# Side-chain edits in a nanobody designed against TonB

The target is protein TonB from *Kordiimonas*.

Target sequence, possibly a single domain of the protein: MKLSTALKSALVAATALFAISSQATAADTMKSWQQALLRAVSQNQSYPRAALMREIEGKAKVRLIVAADGTITAHEVIEATGNDLLDREIPKLVAKLNPLPALPEGQTDMRIVLPLEWALQ

Starting nanobody, numbered sequentially along the chain: EVQLVESGGGVVQPGGSLRLSCAASGSTFGINAMYWYRQAAGIERELIATITSGGSTDYVDSVKGRFTISRDNSENTMYLQMNSLRAEDTGLYYCAALVSGGGELTLYWGQGTLVTVSS

Co-folded model of the target and the binder:
Amino acid sequence: MKLSTALKSALVAATALFAISSQATAADTMKSWQQALLRAVSQNQSYPRAALMREIEGKAKVRLIVAADGTITAHEVIEATGNDLLDREIPKLVAKLNPLPALPEGQTDMRIVLPLEWALQ
Amino acid sequence: EVQLVESGGGVVQPGGSLRLSCAASGSTFGINAMYWYRQAAGIERELIATITSGGSTDYVDSVKGRFTISRDNSENTMYLQMNSLRAEDTGLYYCAALVSGGGELTLYWGQGTLVTVSS
């Protein structure tokens, strides 16, 4: 079957095309990456039940250090909510976010500041 | 630091129109792109429109042809013109901005403005 031989040649060409396509996927723009980040935060942030039942609200800011491959290598709580129930959610969220998608081509480590909010609506 | 304040939300009938504004203030140097998101009850916040500093726009399919994002760089203000509103457009509308500065990117959110489409 020529497909098997073509598949091996396609794997070499697909490896080269994949490498070229990875570079060409610079069309994976910062916008798309940012959307993926915001979606991941929305999907993984949770309101702890104890805080919800006590109607505890809060705002926090967290800095993420993101490597080119999308790994979150560190986080820093810039501004804590001041409530242990909410503040304990920050490292849990960071763990669930890791890893993020790889950064767009040409980007190295990125420092990103995320505002977090627990509000009753 | 950048502050974003949305305005222009309200109650309209189906088929009606609203124009939302998002005023940016503070250290607005370095605003790269601005965004409109919406959040209906019980649903995650959804990106609906984007405008870059160069004026390029993008929309999700559900709002194309009905919503228009625009930006006035001289006033650091972004707008969302919403026409032909439908009940499913009801939700809290947020402005967001990505700002470069100090060797990092910072995402800022507004507090949101409520849009209710009902008869």
């Amino acid at each position: 079957m020529k497909l098997s031989t073509a598949l091996k040649s396609a794997l070499v060409a697909a490896t080269a095309l994949f490498a070229i396509s990875s570079q060409a996927t610079a069309a994976d723009t910062m916008k798309s990456w940012q959307q993926a980040l915001l979606r991941a935060v929305s999907q993984n942030q949770s309101y702890p039940r104890a805080a919800l039942m006590r109607e505890i609200e809060g705002k926090a800011k967290v800095r993420l250090i993101v490597a080119a491959d999308g790994t979150i290598t560190a986080h820093e709580v810039i501004e804590a909510t001041g409530n242990d129930l909410l503040d304990r959610e920050i490292p849990k969220l960071v763990a669930k976010l890791n890893p993020l998608p790889a950064l767009p081509e040409g980007q190295t480590d990125m420092r990103i500041v995320l505002p977090l909010e627990w509000a009753l609506q | 630091e950048v502050q974003l304040v949305e305005s222009g939300g309200g109650v309209v009938q189906p088929g009606g129109s609203l124009r939302l504004s998002c005023a940016a203030s503070g250290s607005t140097f370095g605003i790269n792109a601005m965004y409109w998101y919406r959040q209906a009850a019980g649903i995650e916040r959804e990106l609906i429109a984007t405008i870059t500093s160069g004026g390029s726009t993008d929309y999700v399919d559900s709002v194309k042809g009905r919503f228009t994002i625009s930006r006035d760089n001289s006033e650091n203000t972004m707008y969302l013109q919403m026409n032909s509103l439908r009940a499913e457009d009801t939700g809290l509308y947020y402005c967001a901005a990505l700002v470069s500065g100090g060797g990092e990117l910072t995402l800022y959110w507004g507090q949101g403005t409520l849009v209710t489409v009902s008869s």

All structures here are predicted, and every outcome rests on scoring their interfaces by computation, not on measurement.

## 1. Ala33Ser and Thr106Val

With Ala33Ser in CDR1 and Thr106Val in CDR3, the modelled interface improves. Ala33 has no consistent partner, whereas Ser33 hydrogen-bonds to target Gln34. Val106 rests against target Val113 as threonine did, but offers a methyl group in place of a hydroxyl, which plausibly suits that nonpolar neighbour. Either edit could be responsible. This mutant becomes the template, the design on which further edits are made.

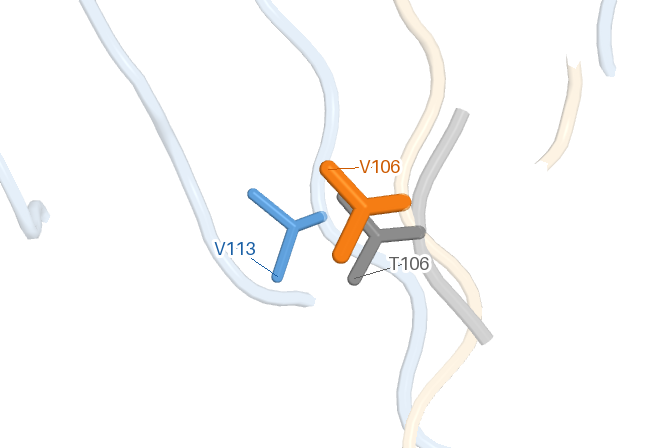
Thr106Val beside target Val113, with the old side chain in gray, the new one in orange and the target in blue. The close-ups each come from a single predicted structure, whose polar contacts are dashed; the description keeps to bonds found in a majority of the models.

## 2. Thr50Glu and Gly103Arg

Combining Thr50Glu in CDR2 with Gly103Arg in CDR3 gives a mutant that ranks far worse. In the template, Thr50 hydrogen-bonds to target Gln35 and Gly103 grazes target Arg111; the mutant cannot be placed reliably. Loss of the hydrogen bond and repulsion between the arginines are both possible causes.

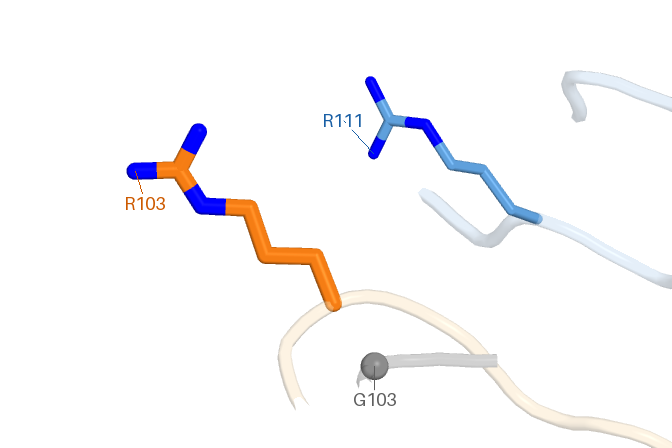
Gly103Arg beside target Arg111.

## 3. Asp58Ser

Asp58Ser, in CDR2, ranks far lower than the template. Asp58 hydrogen-bonds to target Gln35, and with serine no dependable binding arrangement emerges. The shorter, neutral side chain probably cannot reproduce the interactions of the carboxylate.

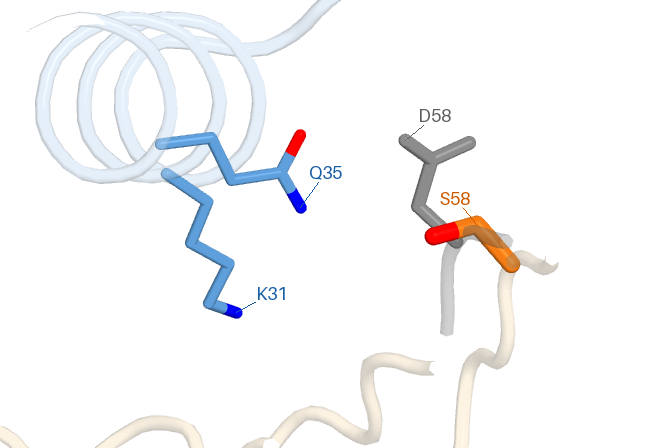
Asp58Ser with target Lys31 and Gln35.

## 4. Leu107Trp

The modelled interface deteriorates sharply with Leu107Trp in CDR3. Leu107 sits among target Leu38, Leu114 and Pro115, where a helix meets a strand, and its backbone hydrogen-bonds to that of target Val113. The mutant's placement is uncertain, suggesting that an indole is too large for this hydrophobic site.

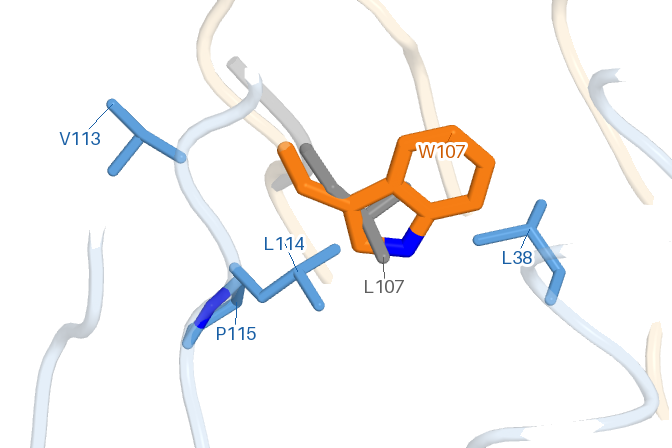
Leu107Trp laid onto the template's pose, with target Leu38, Val113, Leu114 and Pro115.

## 5. Thr50Ile and Asp58Asn

The CDR2 mutant carrying Thr50Ile and Asp58Asn is far inferior by the score. Both original residues hydrogen-bond to target Gln35, and their replacement leaves no convincing complex. Isoleucine lacks the hydroxyl and asparagine lacks the charge, so either could upset this polar patch.

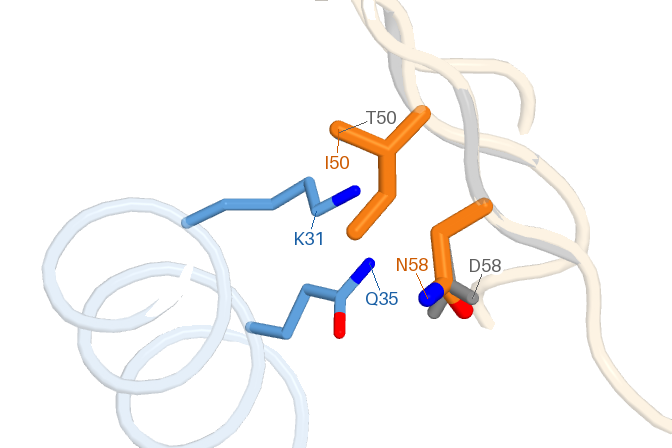
Thr50Ile and Asp58Asn laid onto the template's pose, with target Lys31 and Gln35.

## 6. Ser56Tyr

Ser56Tyr, also in CDR2, ranks worse. Serine only brushes target Lys31, while tyrosine lies against it. The contacts do not explain the decline, but they show that closer packing need not bring a gain.

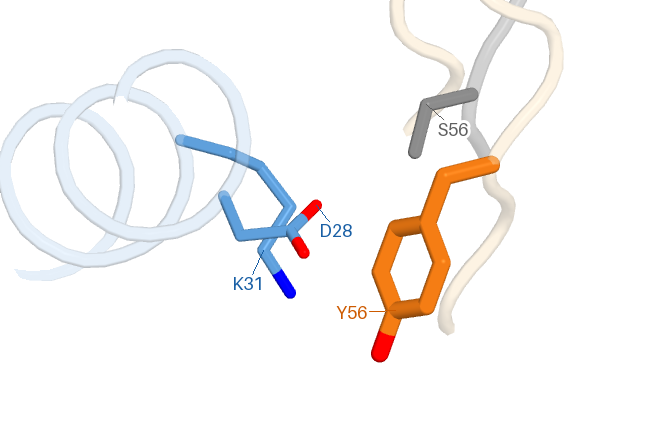
Ser56Tyr with target Asp28 and Lys31.

## 7. Tyr35Ile and Leu98Arg

With Tyr35Ile in CDR1 and Leu98Arg in CDR3, the nanobody is expected to be a much weaker binder. In the template, Tyr35 hydrogen-bonds to target Gln34 and meets target Leu38, while Leu98 rests on the same glutamine. The mutant has no well-defined position on the target. Burying a charged arginine against the helix may be costly, although the effects of the edits cannot be separated.

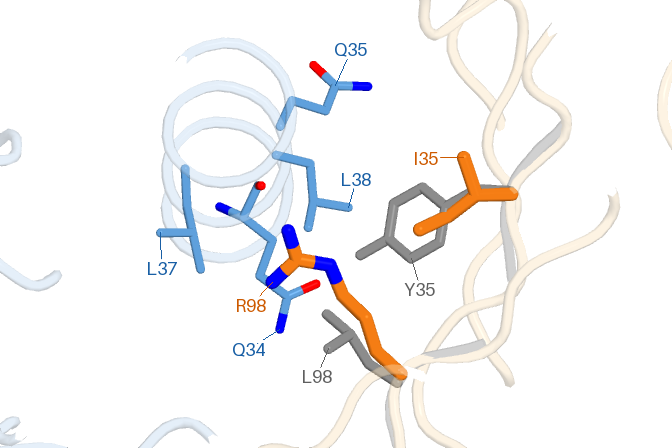
Tyr35Ile and Leu98Arg laid onto the template's pose, with target Gln34, Gln35, Leu37 and Leu38.

## 8. Thr57Pro and Gly103Trp

Thr57Pro in CDR2 and Gly103Trp in CDR3 together rank far lower. Thr57 makes only marginal contact with target Lys31, as does Gly103 with target Arg111, yet the predicted complex becomes unreliable. The cause may lie in the binder's backbone, since introducing proline and removing glycine both restrict the conformations available.

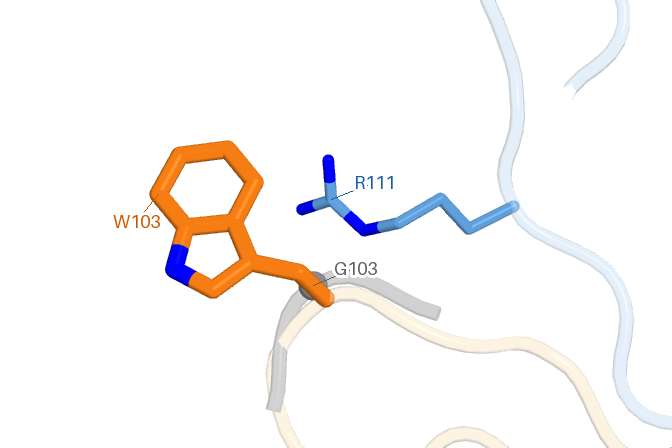
Gly103Trp laid onto the template's pose, beside target Arg111.

## 9. Leu105Tyr

Leu105Tyr, in CDR3, ranks higher and is carried forward. Like leucine, tyrosine forms backbone hydrogen bonds with target Arg111 and Val113, but it also packs against target Met110 and Ile112. The broad ring appears to reinforce the strand pairing by covering the nonpolar surface beside it.

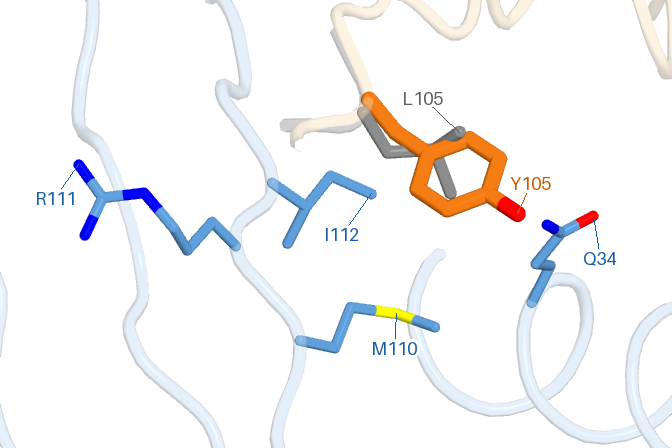
Leu105Tyr with target Gln34, Met110, Arg111 and Ile112.

## 10. Thr52Phe and Tyr105Thr

When Thr52Phe in CDR2 accompanies Tyr105Thr, the modelled interface deteriorates. Phe52 keeps threonine's contact with target Lys31 and extends to target Gln35. Binder Ser53 gains a hydrogen bond to that lysine, and binder Leu98 now meets target Leu38. Thr105 preserves the backbone pairing and the contact with target Ile112, but loses target Met110. Removing the tyrosine ring may outweigh the gains along the helix, though Phe52 could carry its own cost.

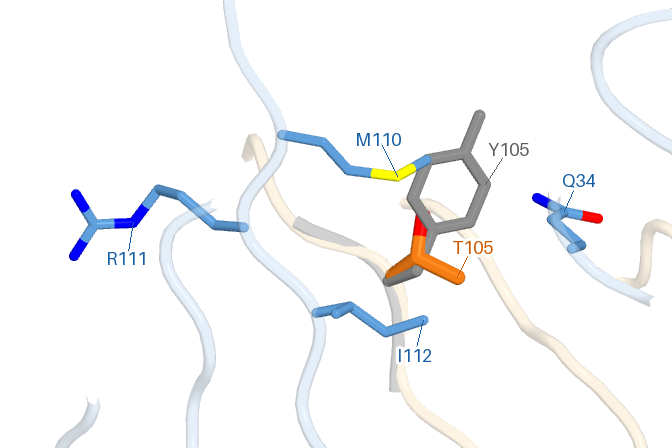
Tyr105Thr with target Gln34, Met110, Arg111 and Ile112.

## 11. Tyr105Ile

Tyr105Ile alone ranks far worse. The ring that covers target Met110 and Ile112 is removed, and the nanobody no longer settles into a trustworthy position. Hydrophobicity alone seems insufficient here, but the contacts do not explain why isoleucine fares worse than the threonine-containing mutant.

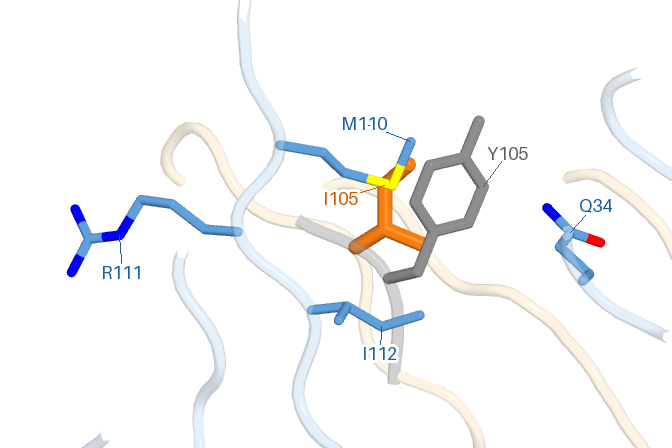
Tyr105Ile with target Gln34, Met110, Arg111 and Ile112.

## 12. Val106Thr

The reversion Val106Thr is much inferior by the score. Valine lies against target Val113, whereas the threonine mutant yields no reliable complex. Since the side chains are similar in shape, the penalty probably reflects a hydroxyl facing a nonpolar partner. This isolates one of the first mutant's edits and supports a contribution from Val106, at least in the present template.

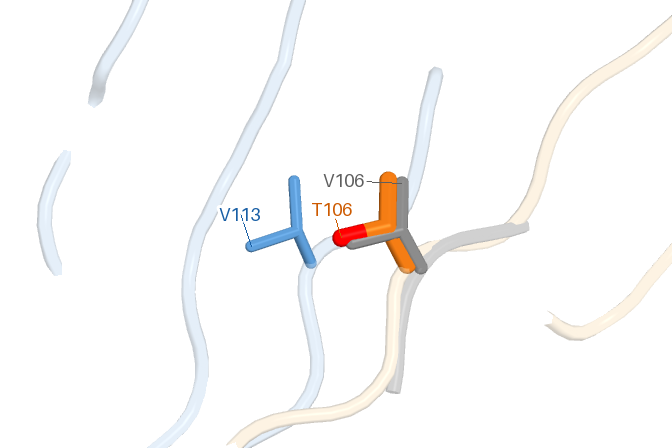
Val106Thr beside target Val113.

## 13. Tyr105Phe

Tyr105Phe is expected to give a weaker binder. Phenylalanine retains both the packing against target Met110 and Ile112 and the backbone bonds to target Arg111 and Val113. The tyrosine hydroxyl therefore seems useful, although these contacts do not reveal why.

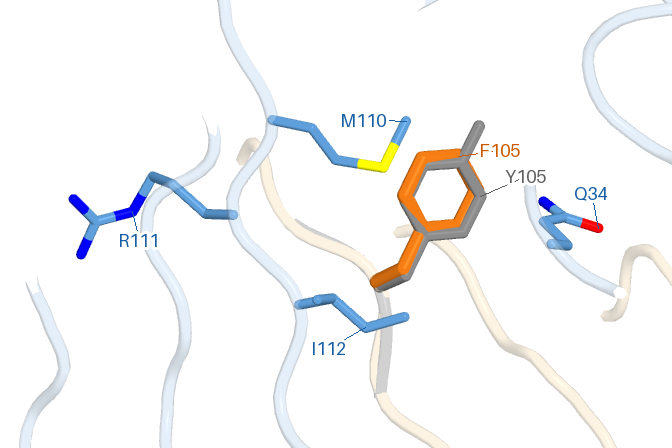
Tyr105Phe with target Gln34, Met110, Arg111 and Ile112.

## 14. Asn32Ser

Asn32Ser, in CDR1, is superior by the score and enters the template. Asparagine has no persistent contact with the target, and serine only skims target Gln34. So faint a contact hardly explains the gain; the smaller residue may instead help the loop settle beside the helix.

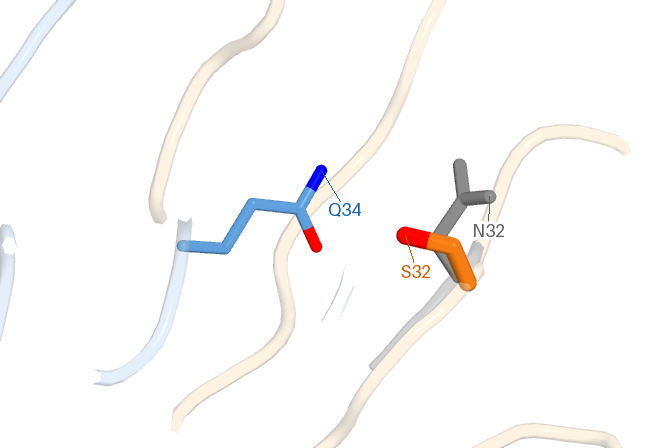
Asn32Ser beside target Gln34.

## 15. Val106Thr in the Ser32 template

Repeated on the new template, Val106Thr again ranks far lower. Replacing the valine that meets target Val113 once more leaves the binding geometry unresolved, consistent with a preference for a nonpolar side chain.

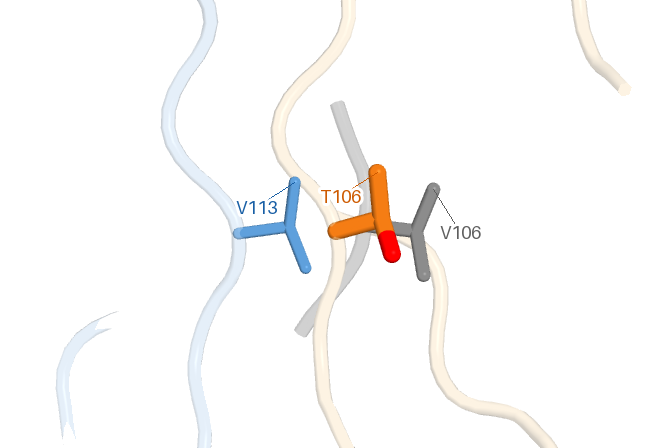
Val106Thr with target Val113.

## 16. Leu107Tyr

With Leu107Tyr, the modelled interface deteriorates severely. Leucine fits among target Leu38, Leu114 and Pro115, but no credible arrangement is found with tyrosine. Its longer, rigid side chain may crowd the site and disturb the backbone bond to target Val113.

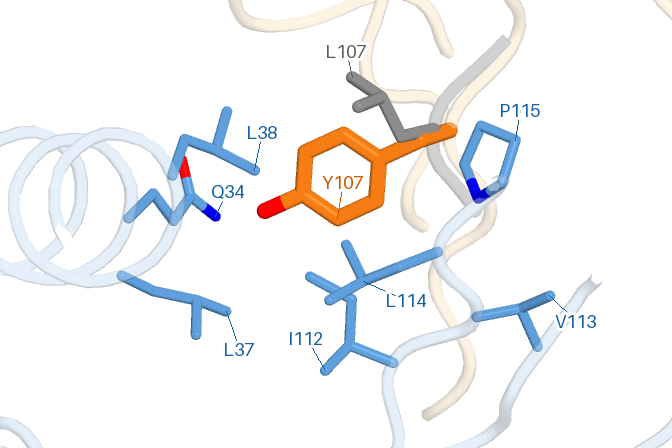
Leu107Tyr laid onto the template's pose, with target residues including Leu38, Val113, Leu114 and Pro115.

## 17. Leu107Phe

Leu107Phe also ranks far worse. Phenylalanine is nonpolar, like the target's Leu38, Leu114 and Pro115, yet this mutant too lacks a secure placement. Taken with the tryptophan and tyrosine results, this points to size and shape, more than polarity, as the likely constraint.

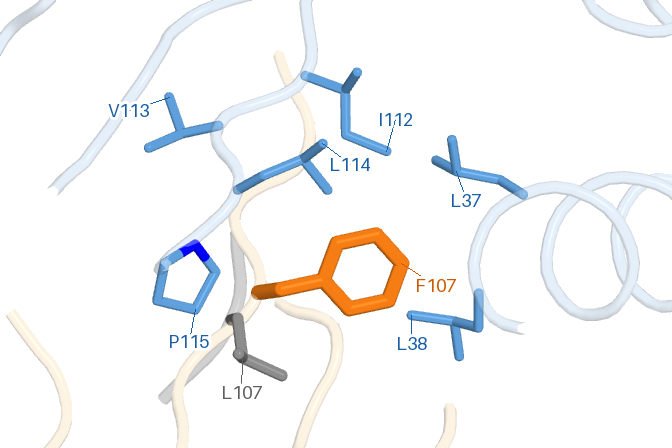
Leu107Phe with target residues including Leu38, Val113, Leu114 and Pro115.

## 18. Tyr105Leu and Val106Thr

Restoring the starting CDR3 through Tyr105Leu and Val106Thr is expected to give a far weaker binder. Leu105 keeps the backbone pairing and the contact with target Met110, but exchanges target Ile112 for Gln34. Thr106 still meets target Val113. Elsewhere, binder Glu104 gains packing against target Arg63, while binder Asp58 loses its hydrogen bond and packing with target Gln35. The result agrees with the earlier preferences for Tyr105 and Val106, and suggests that CDR3 edits can alter how CDR2 meets the helix.

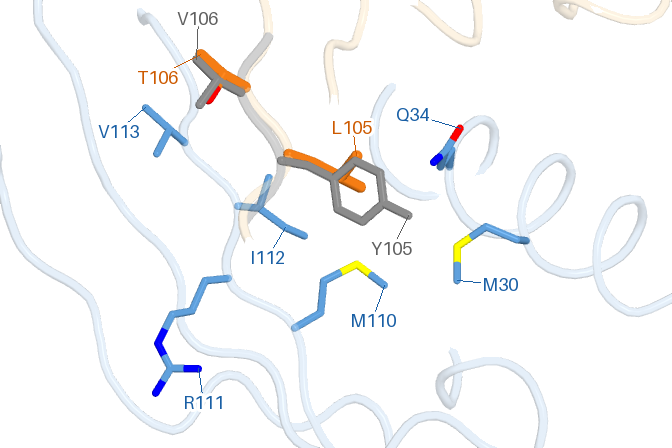
Tyr105Leu and Val106Thr with target residues including Gln34, Met110, Ile112 and Val113.

## 19. Tyr35Ala

Tyr35Ala, in CDR1, ranks better and is retained. In this template Tyr35 lies against target Leu38 without its earlier hydrogen bond to target Gln34, and alanine preserves the leucine contact. Binder Ser33 now packs against that glutamine and hydrogen-bonds to it through both backbone and side chain. In exchange, binder Arg45 loses a backbone hydrogen bond to target Ser42 and a salt bridge with target Glu117, and binder Tyr105 no longer packs against target Ile112. Removing the bulky ring may let CDR1 sit closer to the helix, outweighing these losses.

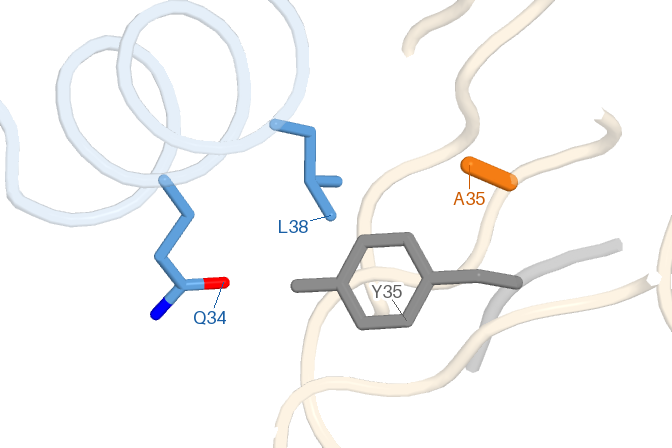
Tyr35Ala with target Gln34 and Leu38.

## The resulting design and the preferences of TonB

The best design carries Asn32Ser, Ala33Ser, Tyr35Ala, Leu105Tyr and Thr106Val. It ranks far higher than the starting nanobody, and its interface is predicted with confidence.

Final sequence: EVQLVESGGGVVQPGGSLRLSCAASGSTFGISSMAWYRQAAGIERELIATITSGGSTDYVDSVKGRFTISRDNSENTMYLQMNSLRAEDTGLYYCAALVSGGGEYVLYWGQGTLVTVSS

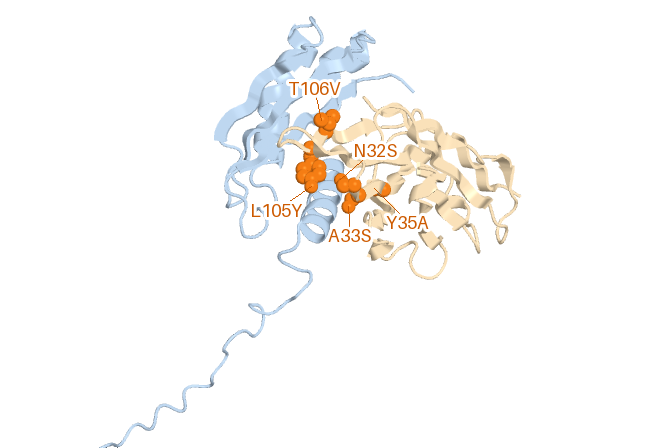
The final complex, with the target in pale blue, the binder in pale orange and the side chains that differ from the start as orange spheres.

The predictions favor a CDR3 that pairs with the target strand, joining the backbone of binder positions 105 and 107 to that of target Arg111 and Val113. Tyrosine is the best residue tried at 105: in the final model it contacts target Met30, Trp33 and Met110, and both packs against and hydrogen-bonds to target Gln34. Position 106 favors nonpolar valine against target Val113, and position 107 favors leucine, now among target Val41, Leu114 and Pro115. On either side, binder Glu104 forms a salt bridge with target Arg63 and binder Trp109 covers target Pro115, although no edit tests either.

Against the helix, the predictions favor small CDR1 residues: serine at 32, a hydrogen-bonding serine at 33 facing target Gln34, and alanine at 35 facing target Leu38. Binder Leu47 and Leu98 add hydrophobic packing around that leucine, and binder Tyr37 hydrogen-bonds to its backbone. In CDR2, the models favor keeping Thr50, which hydrogen-bonds to target Gln35, and the acidic Asp58, which now forms a salt bridge with target Arg39.

The same predictions argue against aromatic residues at binder position 107, threonine at 106, replacing tyrosine at 105, serine at 58 and tyrosine at 56. Bulky residues at 103, arginine at 98, proline at 57 and replacements of Thr50 also warrant caution, though the evidence against them comes only from paired edits.